# Computational maturation of an antibody Fv against a predicted nucleotidyltransferase

The most distinctive residue of this site is a lysine on an exposed loop: a long, positively charged side chain bordered by hydrophobic surface. It belongs to a predicted nucleotidyltransferase from *Bradyrhizobium*, and the binder is an antibody Fv with a heavy chain (HC) and a light chain (LC). Nothing described here has been made or assayed; the structures and the binding outcomes alike are computed.

Target sequence: MIDGELAQQLADWAEATNAVAALWLFGSRANGTARADSDHDLALELRPKIKDHDWAFGDFICEGDDWKVQLRDIVRTDVSLVGFRDDLPGKFDPRVDGICLWRREKGTD

Starting binder sequence: VH: QVQLQQWGAGLLKPSETLSLTCAVYGGSFKYVYLSWIRQPPGKGLEWIGEINSSGSTNYNPSLKSRVTISVDTSKNQFSLKLSSVTAADTAVYYCARAPPLADLTFFANWGQGTLVTVSS VL: DVVMTQSPLSLPVTPGEPASISCRSSQSLLNSNGYNFLDWYLQKPGQSPQLLIYLNTIRASGVPDRFSGSGSGTDFTLKISRVEAEDVGVYYCMQDDGTTATFGQGTKVEIK

A model of the two together, with the target as the first chain:
């Protein structure tokens, strides 16, 4: 479980990270089996491409390691960071057993 | 930033077991697919198989009976074993890593390659 | 069981000319959301392969815009609008259906 102060820090990070459409917690901390020193398994739902430019995947590929460090500084454990798109089928879906911590508002946000 | 370094014996006799190891530095090891690909001298690329950090594998059907890929999450390493080698297994062997994307498994990072020669 | 077939297998070029490489798959690579799961790699002489294009049309980071991918379903094309000397090497298309990855045979591009 994520406390309210931590949840707000994660939300602020996600809002400042333009490629992120939603931030998800999954794995042992989402299903309640985590130890105090367990990793945070975090997933980034990435924003869709614009025409033929998949800018959010590009940002994640280039900057994802820095984002992992930033998130590690927030949660104070190791972080496993995964990216995904809502509009692409994948080998697994972090949302199935996950908790949505933050979502970018659509339209008039 | 992400670097893959690979090592293992480069000269084998027929019937021996090929064994290579690849270490991942500077990037996620969890929730990524890690692959081995080979290239016989002067020929094209052949995918051997993949593994994720939970030990789940997929293998090229043509090699499946002889291939074992394993992972050591405590060392951020994964390895290839190919049993019963012959001269046809002479190739440069590459390890490769997909980015930590649930949707896509393209090979974003590659090791430096290891030439394995099977002699008589 | 997906077979990837490239043509030509050898492509001599003159610098400044366009070049075009064909890749055909035995099964459609188009998913229900309109994405083609087809990637292109370049292996320069003496180097490991490097990603050029993923999802058929999206250039990897640092790849010049003279490289473009097109096509859909089973027929795909990689184009180089103006070949440069640094573009020599072997080009591979690849598909990954979630369980098995398959490369084409490769197209060797060299300066004539």
């Amino acid at each position: 479980m994520i406390d309210g102060e931590l949840a707000q820090q994660l939300a602020d990070w996600a809002e400042a990270t333009n490629a992120v459409a939603a931030l998800w917690l999954f794995g042992s901390r989402a299903n309640g089996t985590a130890r105090a020193d367990s990793d945070h398994d975090l997933a980034l739902e990435l924003r869709p491409k614009i025409k033929d430019h998949d800018w959010a995947f590009g940002d994640f590929i280039c900057e994802g390691d820095d984002w992992k460090v930033q998130l590690r500084d927030i949660v104070r454990t190791d972080v496993s960071l995964v990216g995904f798109r809502d509009d692409l089928p994948g080998k697994f879906d972090p949302r199935v057993d996950g908790i949505c911590l933050w979502r970018r508002e659509k339209g008039t946000d | 930033q992400v670097q893959l370094q690979q090592w293992g014996a480069g000269l084998l006799k027929p019937s021996e077991t090929l064994s290579l190891t690849c270490a991942v530095y500077g990037g996620s090891f969890k929730y990524v697919y890690l692959s081995w690909i080979r290239q016989p001298p002067g020929k094209g690329l052949e995918w051997i198989g993949e593994i994720n950090s939970s030990g789940s594998t997929n293998y090229n059907p043509s090699l499946k009976s002889r291939v074992t890929i394993s992972v050591d999450t405590s060392k951020n390493q994964f390895s290839l074993k190919l049993s019963s080698v012959t001269a046809a297994d002479t190739a440069v062997y590459y390890c490769a890593r997909a980015p930590p994307l649930a949707d896509l498994t393209f090979f974003a990072n590659w090791g430096q390659g290891t030439l394995v020669t099977v002699s008589s | 069981d997906v077979v990837m077939t490239q043509s030509p297998l050898s492509l001599p070029v003159t610098p400044g000319e366009p070049a075009s490489i064909s890749c055909r798959s035995s099964q459609s690579l188009l998913n229900s959301n309109g994405y083609n799961f087809l990637d292109w790699y370049l292996q320069k002489p003496g180097q490991s392969p490097q990603l050029l294009i993923y999802l058929n049309t999206i250039r990897a980071s640092g790849v010049p815009d003279r490289f473009s991918g097109s096509g859909s379903g089973t027929d795909f094309t990689l184009k180089i609008s103006r070949v440069e000397a640094e573009d020599v090497g072997v080009y591979y298309c690849m598909q990954d259906d979630g369980t098995t990855a398959t490369f084409g045979q490769g197209t060797k591009v060299e300066i004539k």

Numbering runs sequentially along each chain and follows no antibody scheme. The lysine is target Lys91. In the starting model, HC Glu50 forms a salt bridge with it, while HC Tyr33 and Thr105 pack against it. HC Lys30 pairs with target Asp39 and Asp41, CDR-H3 lies over target Phe57, Phe60 and Ile61, and the light chain covers the stretch from target Asp87 to Leu88. Each round below is compared with the parent sequence, meaning the best design so far.

## 1. LC Y35R

This round places arginine at LC position 35, in CDR-L1. The mutation underperforms badly in silico, and the parent sequence is retained. Tyr35 packs on target Lys49, Asp87 and Leu88 and hydrogen-bonds to Arg85 and Asp87. The model finds no reliable placement for Arg35, so its contacts cannot be compared. One plausible cause is repulsion, since the new positive charge arrives near target Lys49 and Arg85.

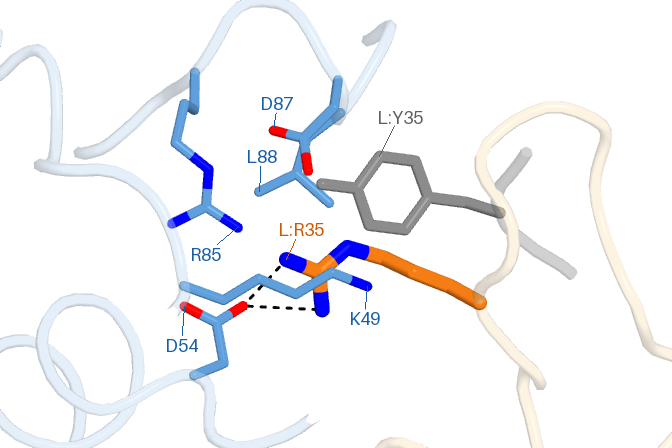
LC Y35R in close-up, with the old side chain in gray, the new one in orange and target residues Lys49, Asp54, Arg85, Asp87 and Leu88 in blue. Each close-up shows one of several predicted models, with close polar atoms joined by dashes; only those that persist from model to model count as bonds in the text.

## 2. LC I58N/A60L

Two CDR-L2 mutations are made together, I58N and A60L. Predicted affinity increases, and the pair enters the parent sequence. Ile58 packs on target Asp54, whereas Asn58 hydrogen-bonds to that residue's backbone, a partner that probably suits a polar side chain better. Ala60 has no lasting contact; Leu60 packs on target Ile61. HC Tyr33 and Glu50 lose their contacts with Lys91 in the new model. The two mutations are not separated, so neither can be credited alone.

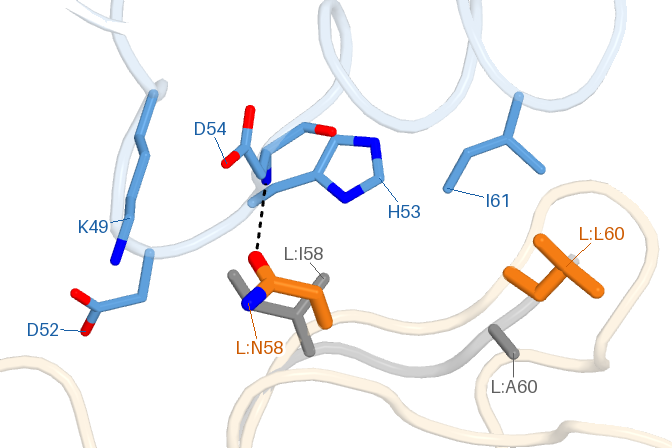
LC I58N and A60L, shown with target residues Lys49, Asp52, His53, Asp54 and Ile61.

## 3. HC P100E/D103V

Both mutations fall in CDR-H3: P100E and D103V. Together they are predicted to be strongly deleterious, and the parent sequence stands. Glu100 gains a salt bridge with target Lys68 and keeps the backbone pairing with Gly83, but no longer packs on Phe60. Asp103 hydrogen-bonds to the backbone of Lys91; Val103 packs on Phe57 instead. Valine's side chain cannot hydrogen-bond, which may outweigh the new salt bridge, though the pair leaves this open.

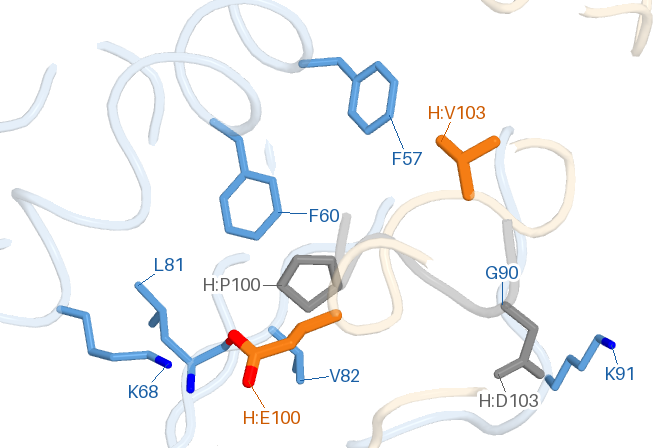
HC P100E and D103V, shown with target residues Phe57, Phe60, Lys68, Leu81, Val82, Gly90 and Lys91.

## 4. HC D103Y/LC L60Q

Here HC D103Y is paired with LC L60Q. The model considers the double mutant less likely to bind, and the parent sequence is unchanged. Tyr103 packs on target Lys91 and Phe92 but gives up Asp103's hydrogen bond to the Lys91 backbone. Gln60 hardly reaches Ile61, where Leu60 packed. HC Tyr33 and Glu50 regain Lys91, yet LC Tyr54 loses its hydrogen bonds to the backbones of target Asp54 and Gly58. These scattered losses may explain the decline, but the contacts do not single out one mutation.

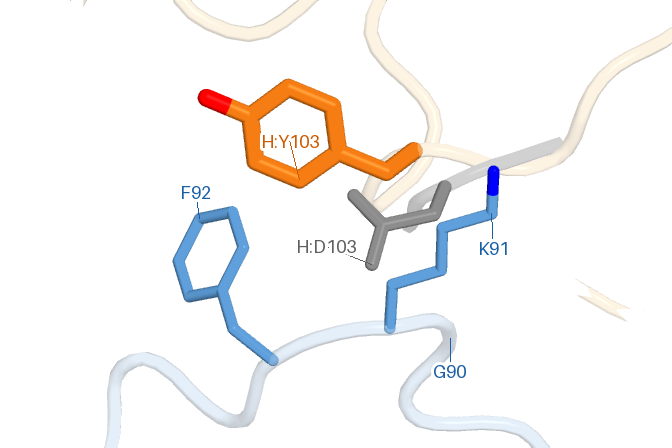
HC D103Y, shown with target residues Gly90, Lys91 and Phe92.

## 5. HC D103N/LC N31D

HC D103N is combined with LC N31D in CDR-L1. The pair outperforms the parent sequence by a large margin in silico and replaces it. Asn103 packs on target Phe57, Phe84, Arg85 and Leu88, and hydrogen-bonds to the backbones of Arg85, Leu88 and Pro89. Asp103 had only one such bond, to Lys91. A neutral amide probably suits this run of backbone better than a charged acid. LC Asp31 only grazes Leu88 and Pro89, so its share is uncertain. HC Tyr33 and Glu50 also return to Lys91.

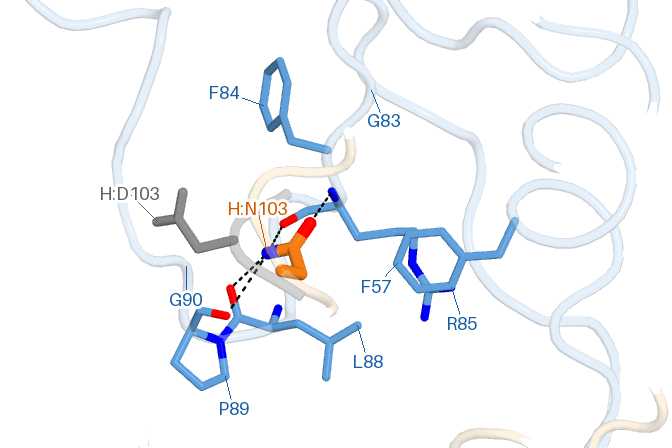
HC D103N, with the old binder laid onto the new pose, shown with target residues Phe57, Gly83, Phe84, Arg85, Leu88, Pro89 and Gly90.

## 6. HC Y31N/T105E

This round joins Y31N in CDR-H1 to T105E in CDR-H3. Predicted affinity decreases sharply, and the parent sequence is kept. Tyr31 packs on target Phe26, Asp41, Ser80, Val82 and Phe92 and hydrogen-bonds to Asp41. Asn31 retains only Val82 and gains a hydrogen bond to Ser80. Thr105 already packs on Lys91; Glu105 adds a salt bridge there. That extra charge pairing evidently does not rescue the design, but the contacts cannot say which mutation does the damage.

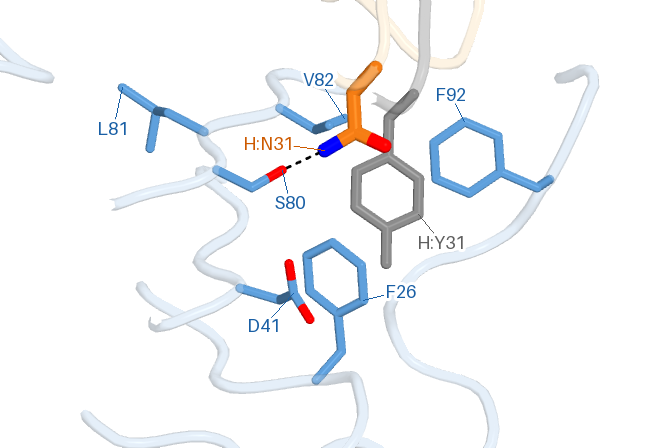
HC Y31N, shown with target residues Phe26, Asp41, Ser80, Leu81, Val82 and Phe92.

## 7. HC L104Y/LC Y54A

HC L104Y is tested with LC Y54A, a framework position beside CDR-L2. The combination is computed to be highly unfavorable, so the parent sequence carries on. Tyr104 still packs on target Phe57, as Leu104 does. LC Tyr54 packs on Phe57 and Ile61 and hydrogen-bonds to the Gly58 backbone; Ala54 keeps none of this. Alanine, lacking both ring and hydroxyl, is probably too small here. HC Tyr33 and Glu50 also lose Lys91, and the two mutations remain unseparated.

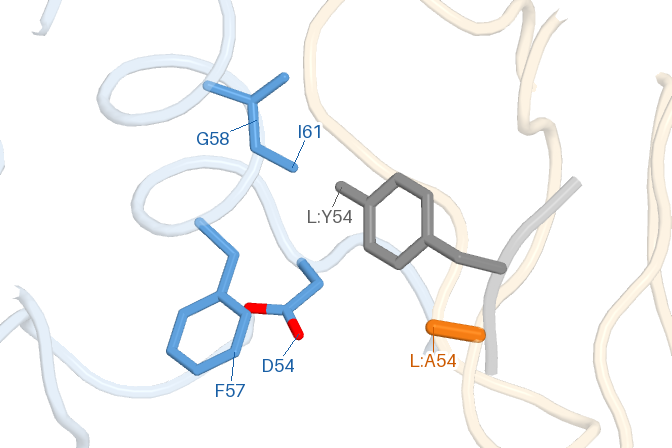
LC Y54A, shown with target residues Asp54, Phe57, Gly58 and Ile61.

## 8. HC S28D/Y33D

Two aspartates enter CDR-H1 through S28D and Y33D. The double mutant underperforms in silico, leaving the parent sequence in place. Ser28's hydrogen bond to target Lys68 becomes a salt bridge, and Tyr33's packing on Lys91 gives way to another. However, Glu50 loses its own salt bridge with Lys91. Asp33 may therefore replace an existing charge pairing while sacrificing the aromatic contact, rather than adding to the interface.

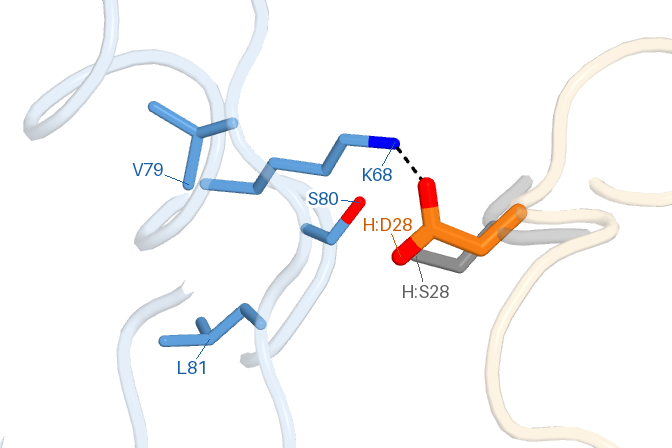
HC S28D, shown with target residues Lys68, Val79, Ser80 and Leu81.

## 9. HC Y31E/LC Y35E

Glutamate replaces tyrosine in both chains, as HC Y31E and LC Y35E. The pair is predicted to be neutral, and the parent sequence is not replaced. HC Glu31 keeps target Phe26 and Val82 but loses Asp41, Ser80 and Phe92. LC Glu35 gains a salt bridge with Lys49 and still packs on Leu88, while giving up the hydrogen bonds to Arg85 and Asp87 and lying near the like-charged Asp54. Gains and losses may simply offset each other.

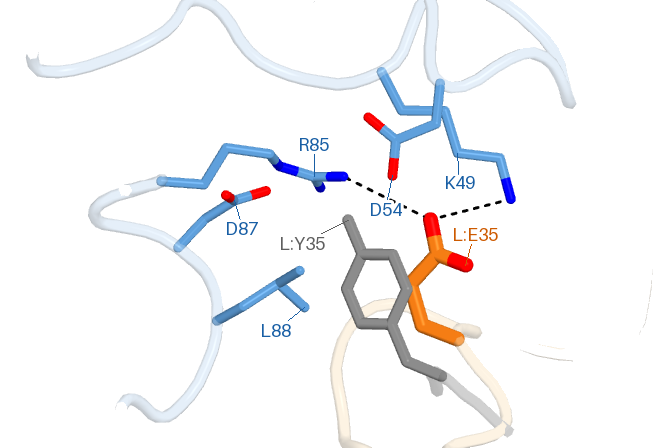
LC Y35E, shown with target residues Lys49, Asp54, Arg85, Asp87 and Leu88.

## 10. HC L104F/LC Y54L

HC L104F accompanies LC Y54L. By the model, this version is much less likely to bind, and the parent sequence persists. Phe104 keeps target Phe57 and adds Leu88. LC Leu54, by contrast, has only marginal contact with Phe57 and loses both Ile61 and the hydrogen bond to the Gly58 backbone. Leucine is hydrophobic but has neither ring nor hydroxyl, a likely but unisolated reason for the drop.

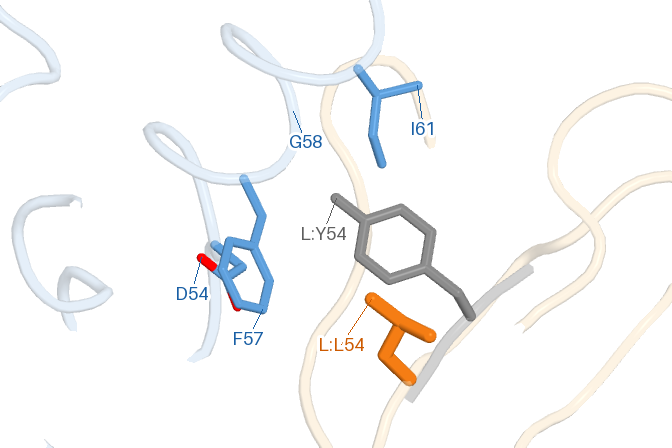
LC Y54L, shown with target residues Asp54, Phe57, Gly58 and Ile61.

## 11. HC Y31K

A single mutation, Y31K, changes CDR-H1. It is predicted to be strongly deleterious; the parent sequence remains. Lys31 still packs on target Phe26, Ser80 and Val82 but loses Phe92 and the hydrogen bond to Asp41. Its neighbor HC Lys30 also loses its salt bridge with Asp41. Two adjacent positive charges probably repel each other and disturb that pairing.

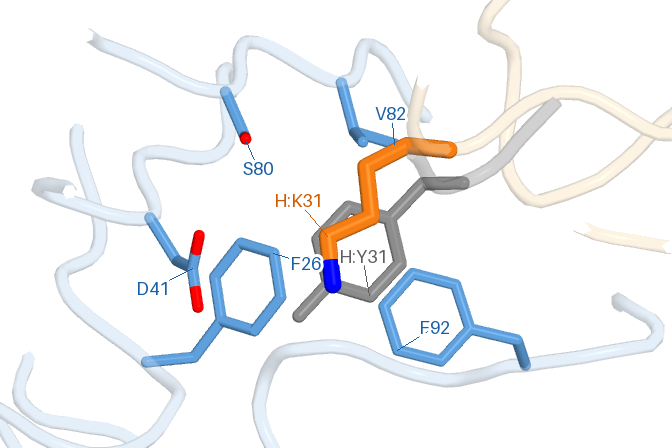
HC Y31K, shown with target residues Phe26, Asp41, Ser80, Val82 and Phe92.

## 12. HC A108L

A108L is made alone, late in CDR-H3. The mutation is computed to be favorable and joins the parent sequence. Ala108 has no lasting target contact, while Leu108 packs on target Ile61. The larger hydrophobic side chain likely helps by covering more of this hydrophobic residue.

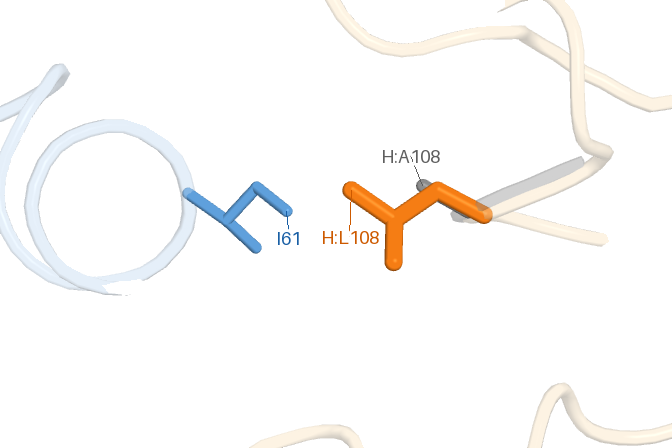
HC A108L, shown with target residue Ile61.

## 13. HC Y33S/N103R

Y33S in CDR-H1 is combined with N103R in CDR-H3. Predicted affinity falls steeply, and the parent sequence is retained. Ser33 has no lasting contact, so Tyr33's packing on Lys91 disappears. Arg103 merely brushes target Leu88, Pro89 and Gly90, losing Asn103's packing and all three of its backbone hydrogen bonds. Arginine's bulk and charge may fit poorly here, although Y33S could also contribute.

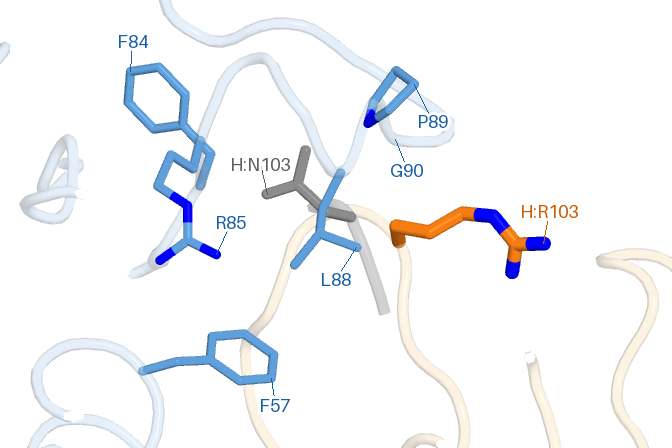
HC N103R, shown with target residues Phe57, Phe84, Arg85, Leu88, Pro89 and Gly90.

## 14. LC Y54D

This round tests LC Y54D on its own. It underperforms severely in silico, and the parent sequence holds. LC Asp54 makes only slight contact with target Phe57; the packing on Ile61 and the hydrogen bond to the Gly58 backbone are gone. A small charged group is probably a poor substitute for an aromatic ring against hydrophobic residues. HC Leu101 also loses Ile61, and HC Asn103 loses Phe57.

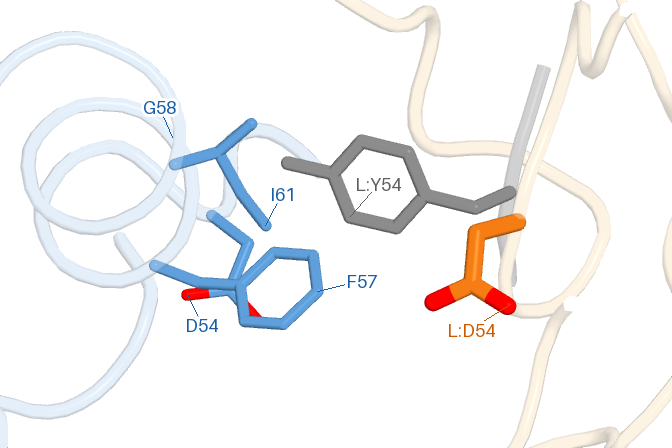
LC Y54D, shown with target residues Asp54, Phe57, Gly58 and Ile61.

## 15. HC E50R

E50R reverses a charge in CDR-H2. The model predicts a neutral effect, so the parent sequence does not change. Glu50's salt bridge with target Lys91 is lost, and Arg50 finds no steady partner. The backbones of HC Leu101 and Leu104 now hydrogen-bond to Lys91, which may compensate.

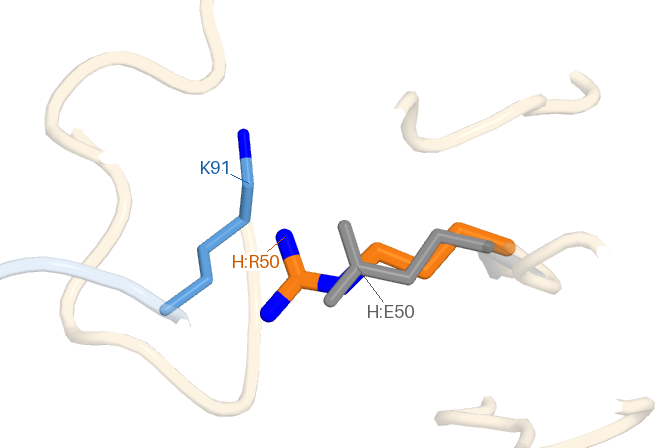
HC E50R, shown with target residue Lys91.

## 16. HC N103D/L104P

Neighboring CDR-H3 positions change in N103D and L104P. The pair is predicted to be highly deleterious, and the parent sequence stays. Asp103 packs only on target Gly90, without Asn103's backbone hydrogen bonds, and Pro104 loses Leu104's packing on Phe57. Restoring the acid may again suit this backbone poorly, but L104P prevents a clean reading.

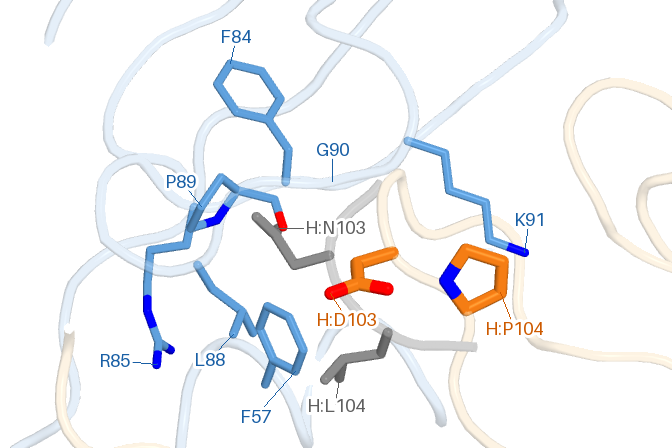
HC N103D and L104P, shown with target residues Phe57, Phe84, Arg85, Leu88, Pro89, Gly90 and Lys91.

## 17. HC Y31I/LC G98I

HC Y31I is paired with LC G98I in CDR-L3. Predicted binding is essentially level with the parent sequence, which is kept. Ile31 still packs on target Phe26, Ser80, Val82 and Phe92 but loses the hydrogen bond to Asp41. LC position 98 keeps its backbone hydrogen bond to Lys91, and Ile98 adds packing on Gly90 and Lys91. Retained hydrophobic packing may offset the lost polar contact.

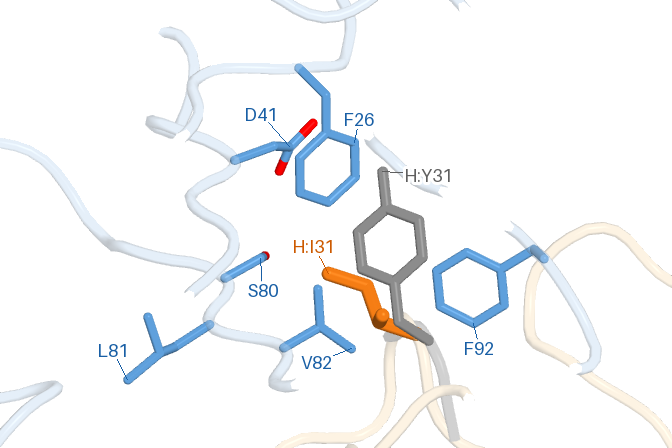
HC Y31I, shown with target residues Phe26, Asp41, Ser80, Leu81, Val82 and Phe92.

## 18. The final sequence

The overall best design carries HC D103N and A108L with LC N31D, I58N and A60L. It is predicted to outperform the starting sequence by a large margin.

Final binder sequence: VH: QVQLQQWGAGLLKPSETLSLTCAVYGGSFKYVYLSWIRQPPGKGLEWIGEINSSGSTNYNPSLKSRVTISVDTSKNQFSLKLSSVTAADTAVYYCARAPPLANLTFFLNWGQGTLVTVSS VL: DVVMTQSPLSLPVTPGEPASISCRSSQSLLDSNGYNFLDWYLQKPGQSPQLLIYLNTNRLSGVPDRFSGSGSGTDFTLKISRVEAEDVGVYYCMQDDGTTATFGQGTKVEIK

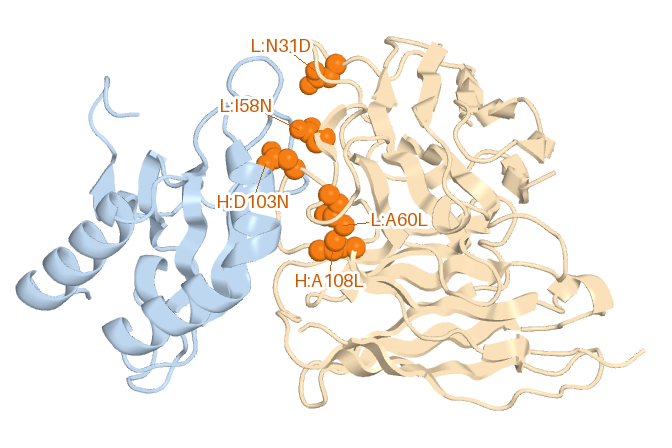
The whole final complex, with the target in pale blue, the binder in pale orange and the side chains that differ from the start as orange spheres.

## 19. What this target wants from a binder

The predictions favor a neutral, polar asparagine at HC 103, where it can reach the backbone of target Arg85, Leu88 and Pro89. Aspartate, valine, tyrosine and arginine all fare worse there, though always alongside another mutation.

LC 54 favors tyrosine, which combines an aromatic ring with a hydrogen bond to the Gly58 backbone. Aspartate fails in the model on its own; alanine and leucine do so in pairs. Nearby, target Ile61 rewards a hydrophobic side chain, most clearly leucine at HC 108. The LC I58N/A60L pair is favorable only as a unit, and Leu60 has no steady contact in the final model.

HC 31 tolerates isoleucine or glutamate in neutral pairs, but the predictions disfavor lysine beside Lys30. At LC 35, tyrosine is favored over arginine, while glutamate appears tolerable in its one paired test. Around Lys91, an aromatic residue at HC 33 looks preferable to aspartate or serine, again with paired evidence. The Glu50 salt bridge appears dispensable, a reminder that a visible charge pairing need not carry predicted affinity.